User: The target is a Mur ligase C-terminal domain-containing protein from Cyclobacteriaceae.

Target sequence: MINTMAAIAAARSIGLEWAGISAALQNFVNAPHRLEYVGSISGVEFYNDSKATNVDAVWYALDSFEKPLILIMGGTDKGNDYSQIDELVRNKVKTIVALGIDNSKIEKHFKGYAKDVASTDSVFNAIEIAFMKAKPGDVVLLSPACASFDLFKNYEDRGDRFKEAFHALKNKVESNQKAST

Starting minibinder: FSRKVASFHIPPDNLRDKNGKKVIDVLAEIYARPVGDNGDVLVFLSLRVRDEDGRITDYVTSVLLPR

Here is the predicted structure of the unmutated complex.
């Protein structure tokens, strides 16, 4: 969840008009790959935070949600210290889905500590795993903590493939509904 | 939510992963998840592959079973 009230307070402190504040808030809320709401399937909401290429950004993302999370994370690790998110993971994350070519560091760090850790190198597979484990009211969050270069061109490509995978699953789940029109 | 309907190990039978490592365990699980309002069920096949280095790779696919 984006902290909208803090953004409003900052804008007012520098003298922006309310109309300008409203327009800026809409652009901020709709920024691609930054806590971007993608959609829902069967009461499970999906968020794309592919721009989170370091652990600090993931800390912020995890802190923003009060609902139970399935966290998709991983990629090219540049000496990450995952201990920074240990408390938030323990309190808020039901499952970590590690998404990368080499997920061993995430598996080792959270083994026996996190309730559940899965491992894949396909974002389409990651979406299937996440939805399989989710309940209505849960949030699936892509917030990788890593650069994307092991599997993707850049973080925008990672976010776009995540959304593509979401839509593929949504279409599969809803295919019989379309047939009944 | 998904309910597990089956769980069993498949003998690895000299399988090797794409890194050339010997597979030492394959855990197969089947899950069923009601979807929509009409009795449709999404069925997942989940395979967890563990190699001799302790690495895990998870494969999950699903198919919609209409009512």
């Amino acid at each position: 969840m984006i902290n909208t009230m803090a953004a409003i307070a900052a804008a007012r402190s520098i003298g922006l008009e309310w109309a300008g504040i409203s327009a800026a808030l809409q652009n901020f809320v709709n920024a691609p790959h930054r806590l971007e709401y993608v959609g829902s399937i069967s009461g499970v909401e999906f968020y794309n935070d592919s721009k989170a290429t370091n652990v600090d950004a993931v800390w912020y993302a995890l802190d923003s949600f009060e609902k139970p999370l399935i966290l998709i994370m991983g990629g090219t690790d540049k000496g990450n210290d995952y201990s920074q998110i240990d408390e938030l993971v323990r309190n808020k994350v039901k499952t970590i889905v590690a998404l990368g070519i080499d997920n061993s560091k995430i598996e080792k760090h959270f083994k026996g500590y996190a309730k559940d850790v899965a491992s894949t190198d396909s974002v389409f597979n990651a979406i299937e795993i996440a939805f399989m484990k989710a309940k209505p009211g849960d949030v699936v969050l892509l917030s990788p903590a890593c650069a994307s270069f092991d599997l993707f061109k850049n973080y925008e490509d990672r976010g776009d493939r995540f959304k593509e995978a979401f839509h593929a699953l949504k279409n599969k789940v809803e295919s019989n509904q379309k047939a009944s029109t | 939510f998904s309910r597990k309907v089956a769980s069993f190990h498949i003998p690895p039978d000299n399988l090797r992963d794409k890194n050339g490592k010997k597979v030492i365990d394959v855990l197969a699980e089947i899950y069923a998840r009601p979807v929509g309002d009409n009795g449709d069920v999404l069925v997942f096949l989940s395979l967890r592959v563990r190699d001799e280095d302790g690495r895990i790779t998870d494969y999950v696919t699903s198919v919609l079973l209409p009512r």

Model: All structures and binding effects discussed here come from computation rather than measurement.

User: What does L42I/F44L do to the binder?

Model: Both positions lie on the binder's third strand, where L42 packs against target F131 and V173, and F44 against target F131 and M132. Predicted binding is much weaker, and no reliable pose emerges. Although both replacements are hydrophobic, this patch probably depends on shape: isoleucine branches closer to the backbone, and leucine lacks the broad ring. The starting design remains the current lead.

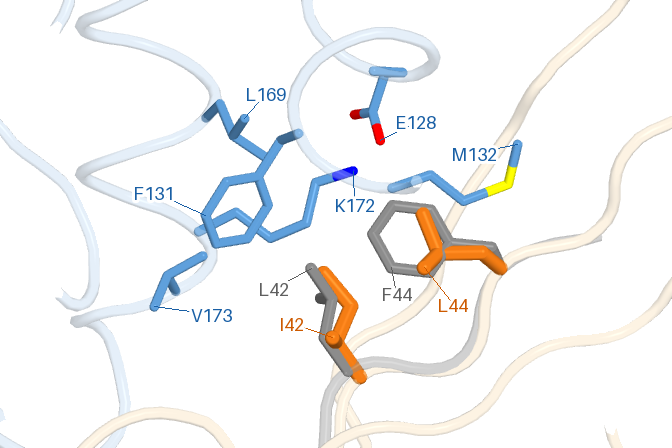
L42I/F44L laid onto the earlier pose near target F131, M132 and V173, with old side chains gray, new ones orange and target residues blue. Throughout, dashed lines are the polar contacts of just the one model drawn; the description keeps to bonds found in a majority of the models.

User: What about F1D/H9D?

Model: The binder's N-terminal F1 rests on target K135, while H9, on the first strand, has no lasting target contact. This variant is expected to reduce affinity and is set aside. D1 still lies against K135 and D9 makes no steady contact, so the interface offers no clear explanation.

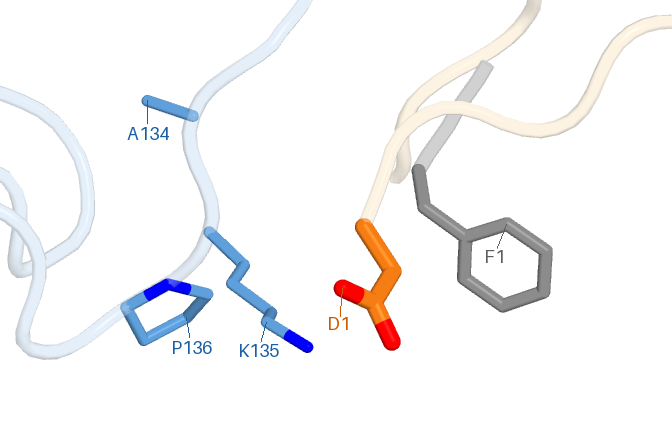
F1D beside target A134, K135 and P136.

User: And D13G/T61S?

Model: Binder D13 sits in a loop with no steady target contact, and T61, on the fourth strand, only grazes target E128. Predicted binding is stronger, making this variant the current lead. G13 and S61 have the same contacts as their predecessors. Glycine might ease the turn of the loop, but that is a guess, and neither mutation can be credited alone.

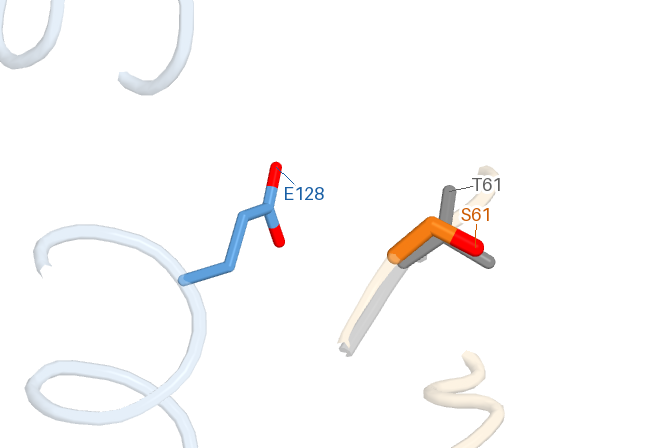
T61S beside target E128.

User: How does F1D/S46V fare?

Model: In the current lead, F1 brushes target K135 and P136, and S46, on the third strand, packs against target M132. The pair is expected to reduce affinity sharply and is dropped.

D1 touches the target only lightly, and V46 stays on M132. Elsewhere, binder F44 trades target F131 for E128, R48 loses its hydrogen bond to the target V117 backbone, and D58 leaves target A118. New contacts join binder V35 to target F131 and D58 to target T120. The bulkier valine may nudge the sheet out of place.

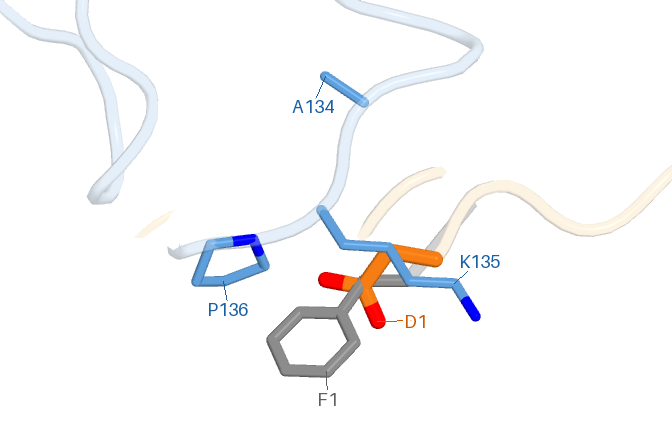
F1D near target A134, K135 and P136.

User: What happens with R33N/L42N?

Model: R33, on the binder's second strand, hydrogen-bonds to the backbone of target F131 and A134 and packs on F131, which L42 also covers. Predicted binding is far weaker, with no dependable pose, so the current lead stays. Asparagine is probably too short to replace the arginine and too polar for the leucine's hydrophobic site.

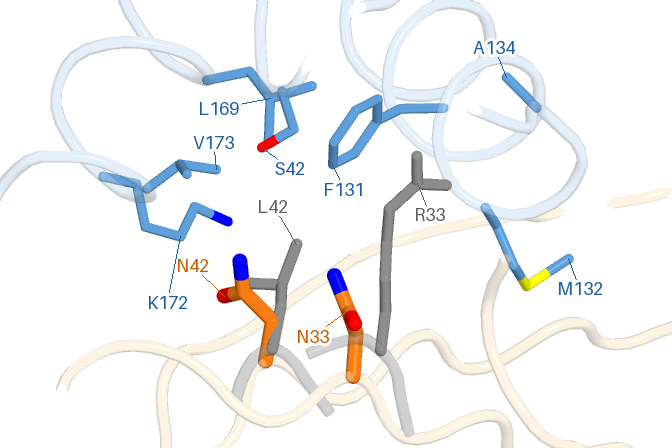
R33N/L42N laid onto the earlier pose near target F131, A134 and V173.

User: How about L42Y/F44I?

Model: These binder positions share target F131, with L42 also reaching V173 and F44 reaching M132. A large drop in affinity is expected, and the variant is not kept. The prediction cannot settle on a complex. Tyrosine may crowd the leucine's space, while isoleucine may leave part of the phenylalanine's space empty.

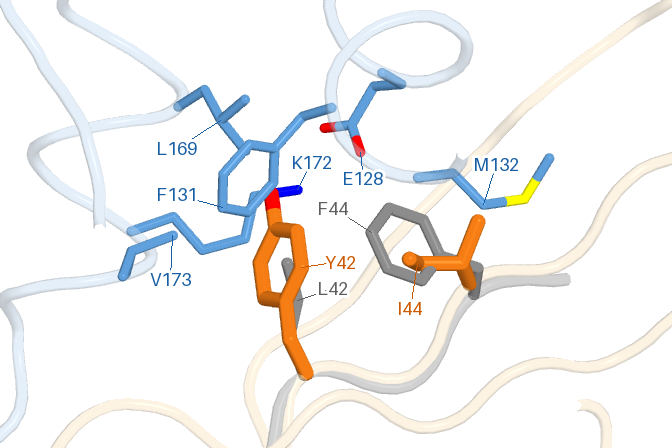
L42Y/F44I laid onto the earlier pose near target F131, M132 and V173.

User: What does R33L/L42W give?

Model: Binder R33 bonds to the target backbone at F131 and A134, and L42 lies against target F131 and V173. Here predicted binding is much weaker, leaving the current lead in place. No trustworthy pose is found. Leucine's side chain cannot donate hydrogen bonds, and tryptophan is plausibly too large for position 42.

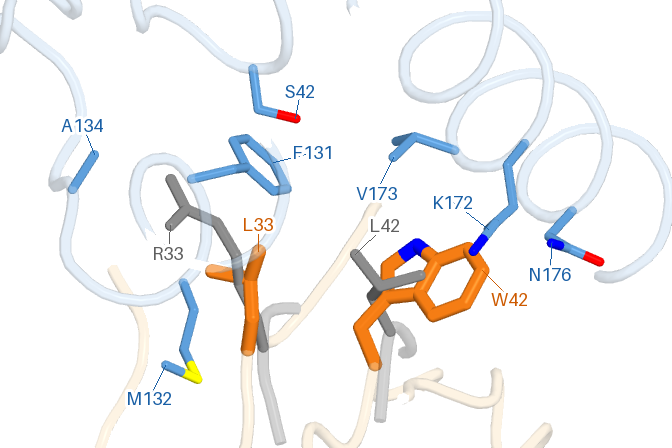
R33L/L42W near target F131, A134 and V173.

User: And N19R/R33K/R67N?

Model: Binder N19, in a loop, and the C-terminal R67 have no steady target contacts, whereas R33 holds the backbone of target F131 and A134. Together the mutations are expected to enhance affinity, and this becomes the current lead.

K33 keeps those hydrogen bonds and the packing on F131. R19 finds no lasting partner, N67 grazes target N176, and binder V35 now packs on F131 too. Lysine likely suits the site because, like arginine, it can offer a positive charge to the carbonyls at the end of the target helix. Which mutation provides the gain is unresolved.

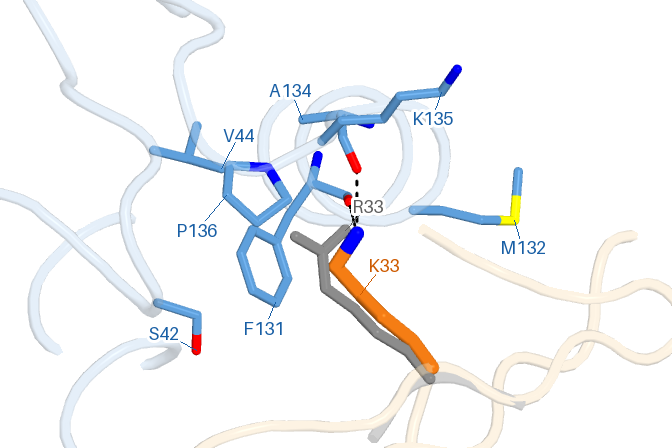
R33K beside target F131, M132 and A134.

User: What is the effect of F1D/V41I?

Model: Binder F1 packs on target K135, and V41, on the third strand, has no persistent target contact. Predicted binding is essentially unchanged, so the current lead is retained. D1 stays on K135 and I41 makes no steady contact. The backbones of binder G36 and D58 gain hydrogen bonds to target S42 and T120, respectively, while binder L42 loses a contact with target K172. These changes may roughly cancel.

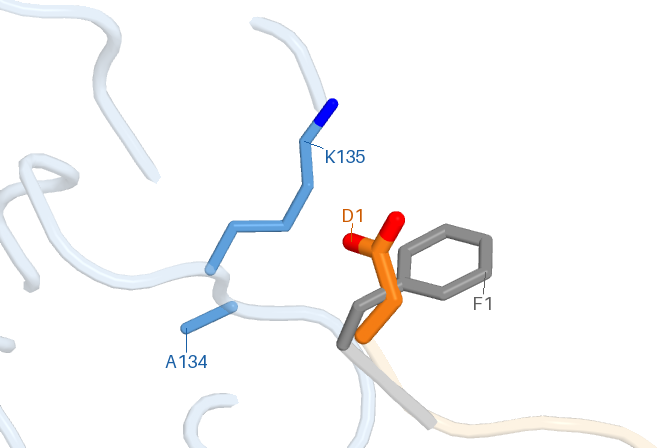
F1D beside target A134 and K135.

User: What about K33F/P66M?

Model: Binder K33 bonds to the backbone of target F131 and A134, and P66, in the binder's tail, packs on target N176. This combination is expected to reduce affinity greatly and is not carried forward. It yields no reliable pose. Phenylalanine has neither the charge nor the hydrogen-bond donor of lysine, a likely cause, though losing the rigid proline could contribute.

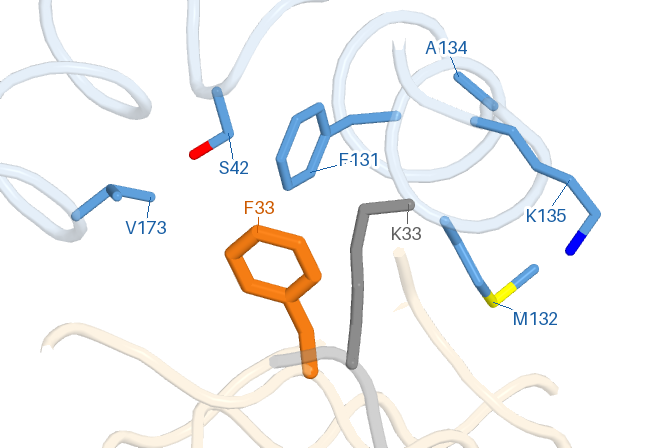
K33F near target F131, M132 and A134.

User: How does V5I/K33R/P66K compare?

Model: V5, on the binder's first strand, has no steady target contact; K33 engages target F131 and A134, and P66 rests on target N176. Predicted binding is weaker, so the current lead stands.

I5 gains no contact, R33 preserves the backbone bonds, and K66 packs on target N176 and K178. However, binder V35 loses target F131 and L42 loses target V173. Looser hydrophobic packing may explain the decline, and K66 could also be repelled by K178.

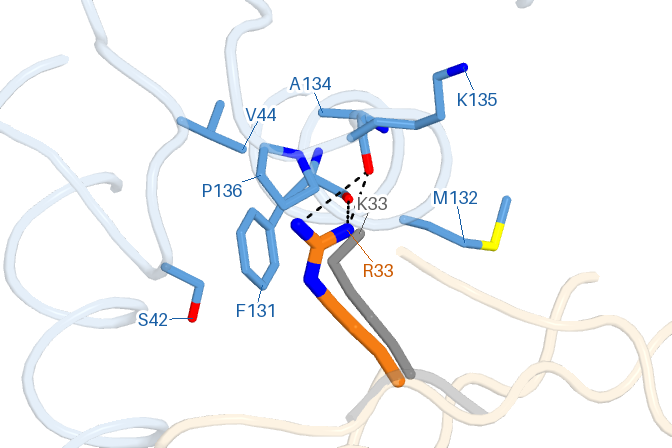
K33R beside target F131, M132 and A134.

User: And D40L/V60I?

Model: Binder D40, in a loop, hydrogen-bonds to target N176. V60, on the fourth strand, packs against target E128, I129 and M132, and its backbone bonds to target N125. Affinity is expected to fall steeply, and the variant is discarded.

L40 packs on target Q177 instead, and I60 touches the same residues as valine but without the hydrogen bond. Binder L42 and P66 lose target V173 and N176, respectively, although R19 gains a bond to the target I101 backbone and L64 packs on V173. The added hydrophobic bulk apparently cannot make up for the lost polar anchors.

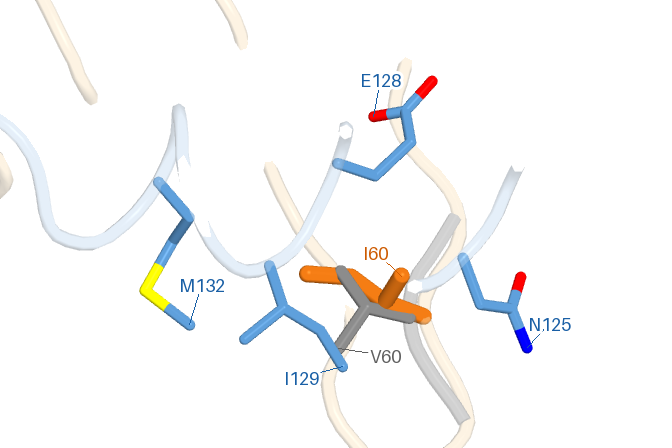
V60I beside target N125, E128, I129 and M132.

User: What does L42Y/F44R/R48A do?

Model: All are on the binder's third strand. L42 contacts target F131, K172 and V173, F44 covers target F131 and M132, and R48 bonds to the target V117 backbone. Predicted binding is far weaker, and the current lead is kept. No convincing pose remains. Arginine at 44 would put a charge on a hydrophobic patch, tyrosine may not fit, and alanine cannot make the side-chain bond to V117.

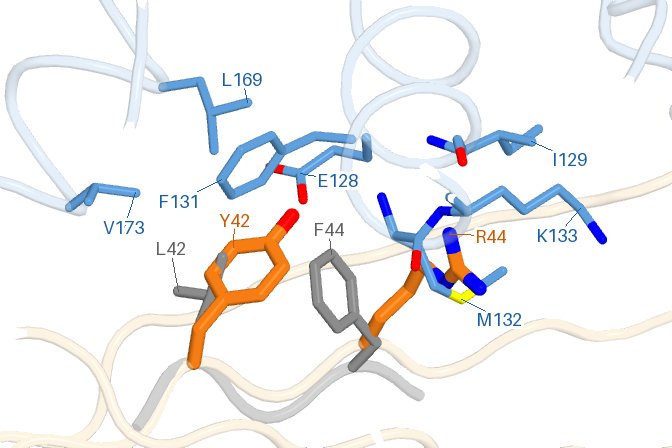
L42Y/F44R laid onto the earlier pose near target F131, M132 and V173.

User: How about S62L/L64K?

Model: On the binder's fourth strand, S62 hydrogen-bonds to target E128 and K172, while L64 lightly touches target K172, V173, S175 and N176. The pair is expected to reduce affinity substantially and is left behind.

L62 packs on K172 and V173 but bonds only through its backbone, to E128, and K64 just grazes N176. Binder V35 loses target F131 and V173, and D40 loses its bond to N176, though D58 gains one to target T120. A small hydroxyl probably suits the charged E128 and K172 better than leucine does, and K64 may repel K172.

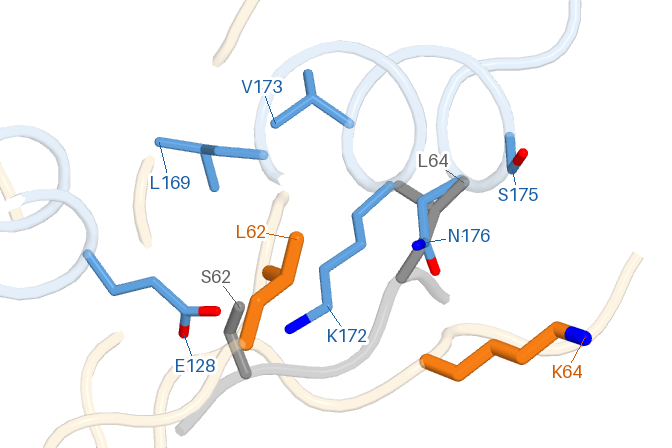
S62L/L64K near target E128, K172, V173 and N176.

User: What happens with F1L/F44R?

Model: Binder F1 lies on target K135, and F44 on target F131 and M132. Predicted binding is much weaker, so nothing is carried forward. The binder has no well-defined pose. Position 44 is the likelier culprit, since its hydrophobic site would accommodate a charge poorly, whereas position 1 has accepted aspartate without the pose being lost.

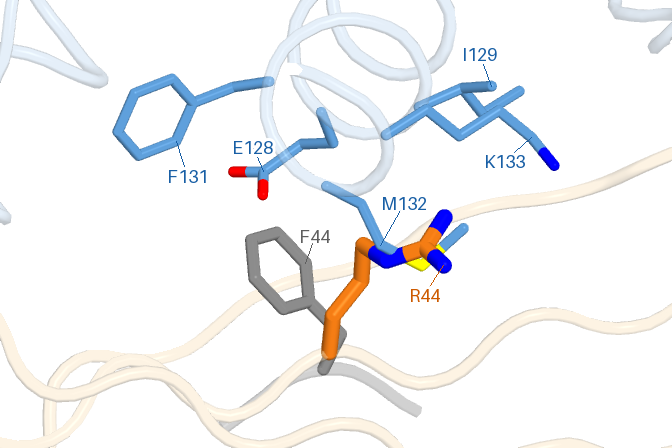
F44R laid onto the earlier pose near target E128, F131 and M132.

User: And F1D/K4R?

Model: Binder F1 packs on target K135, and K4, on the first strand, has no steady target contact. This variant is expected to enhance affinity and becomes the current lead. D1 remains against K135, R4 has no lasting partner, and the binder's G36 backbone gains a hydrogen bond to target S42. Aspartate near lysine could be favorable, but no salt bridge appears. F1D also occurs in variants with weaker or unchanged predicted binding, so the contacts do not settle the cause.

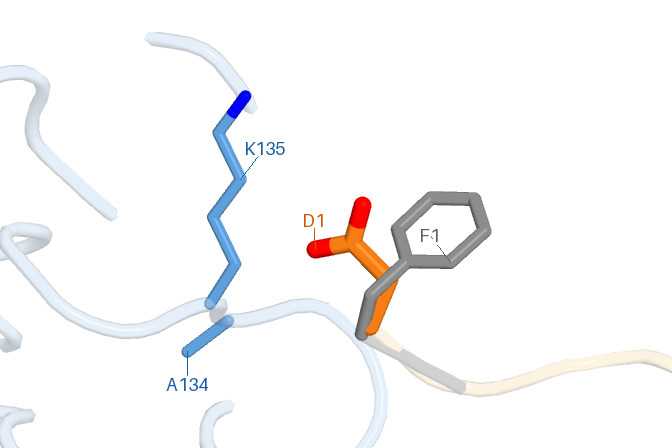
F1D next to target A134 and K135.

User: Which design is best overall, and what does this target want?

Model: The best carries F1D/K4R/D13G/N19R/R33K/T61S/R67N, with much stronger predicted binding than the start and a well-defined modelled interface.

Final sequence: DSRRVASFHIPPGNLRDKRGKKVIDVLAEIYAKPVGDNGDVLVFLSLRVRDEDGRITDYVSSVLLPN

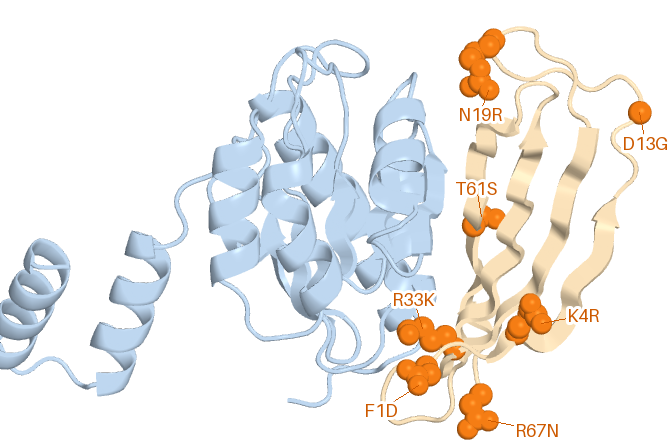
The final complex, with the target pale blue, the binder pale orange and side chains that differ from the start as orange spheres.

The predictions favor a binder sheet that covers the target's hydrophobic F131, M132 and V173. That means leucine at binder position 42 and phenylalanine at 44, flanked by Y31, V35, a small S46 and V60. Position 33 favors a long, positively charged donor, lysine or arginine, for the backbone of target F131 and A134.

Polar contacts surround this patch. Binder S62 bonds to target E128 and K172, D40 to target N176, and R48 to the target V117 backbone, while I56 and D58 bond along the target strand at S119. In the final design, binder K18 and R55 form salt bridges with target D121 and D102, respectively, though no variant tests them.

The predictions disfavor reshaping or adding polarity at binder positions 42 and 44, shortening or removing the donor at 33, and putting hydrophobic residues at 40 or 62. Because the mutations always come in combination, these preferences are inferences. The predicted gains come from variants that preserve the central contacts and make conservative or peripheral changes.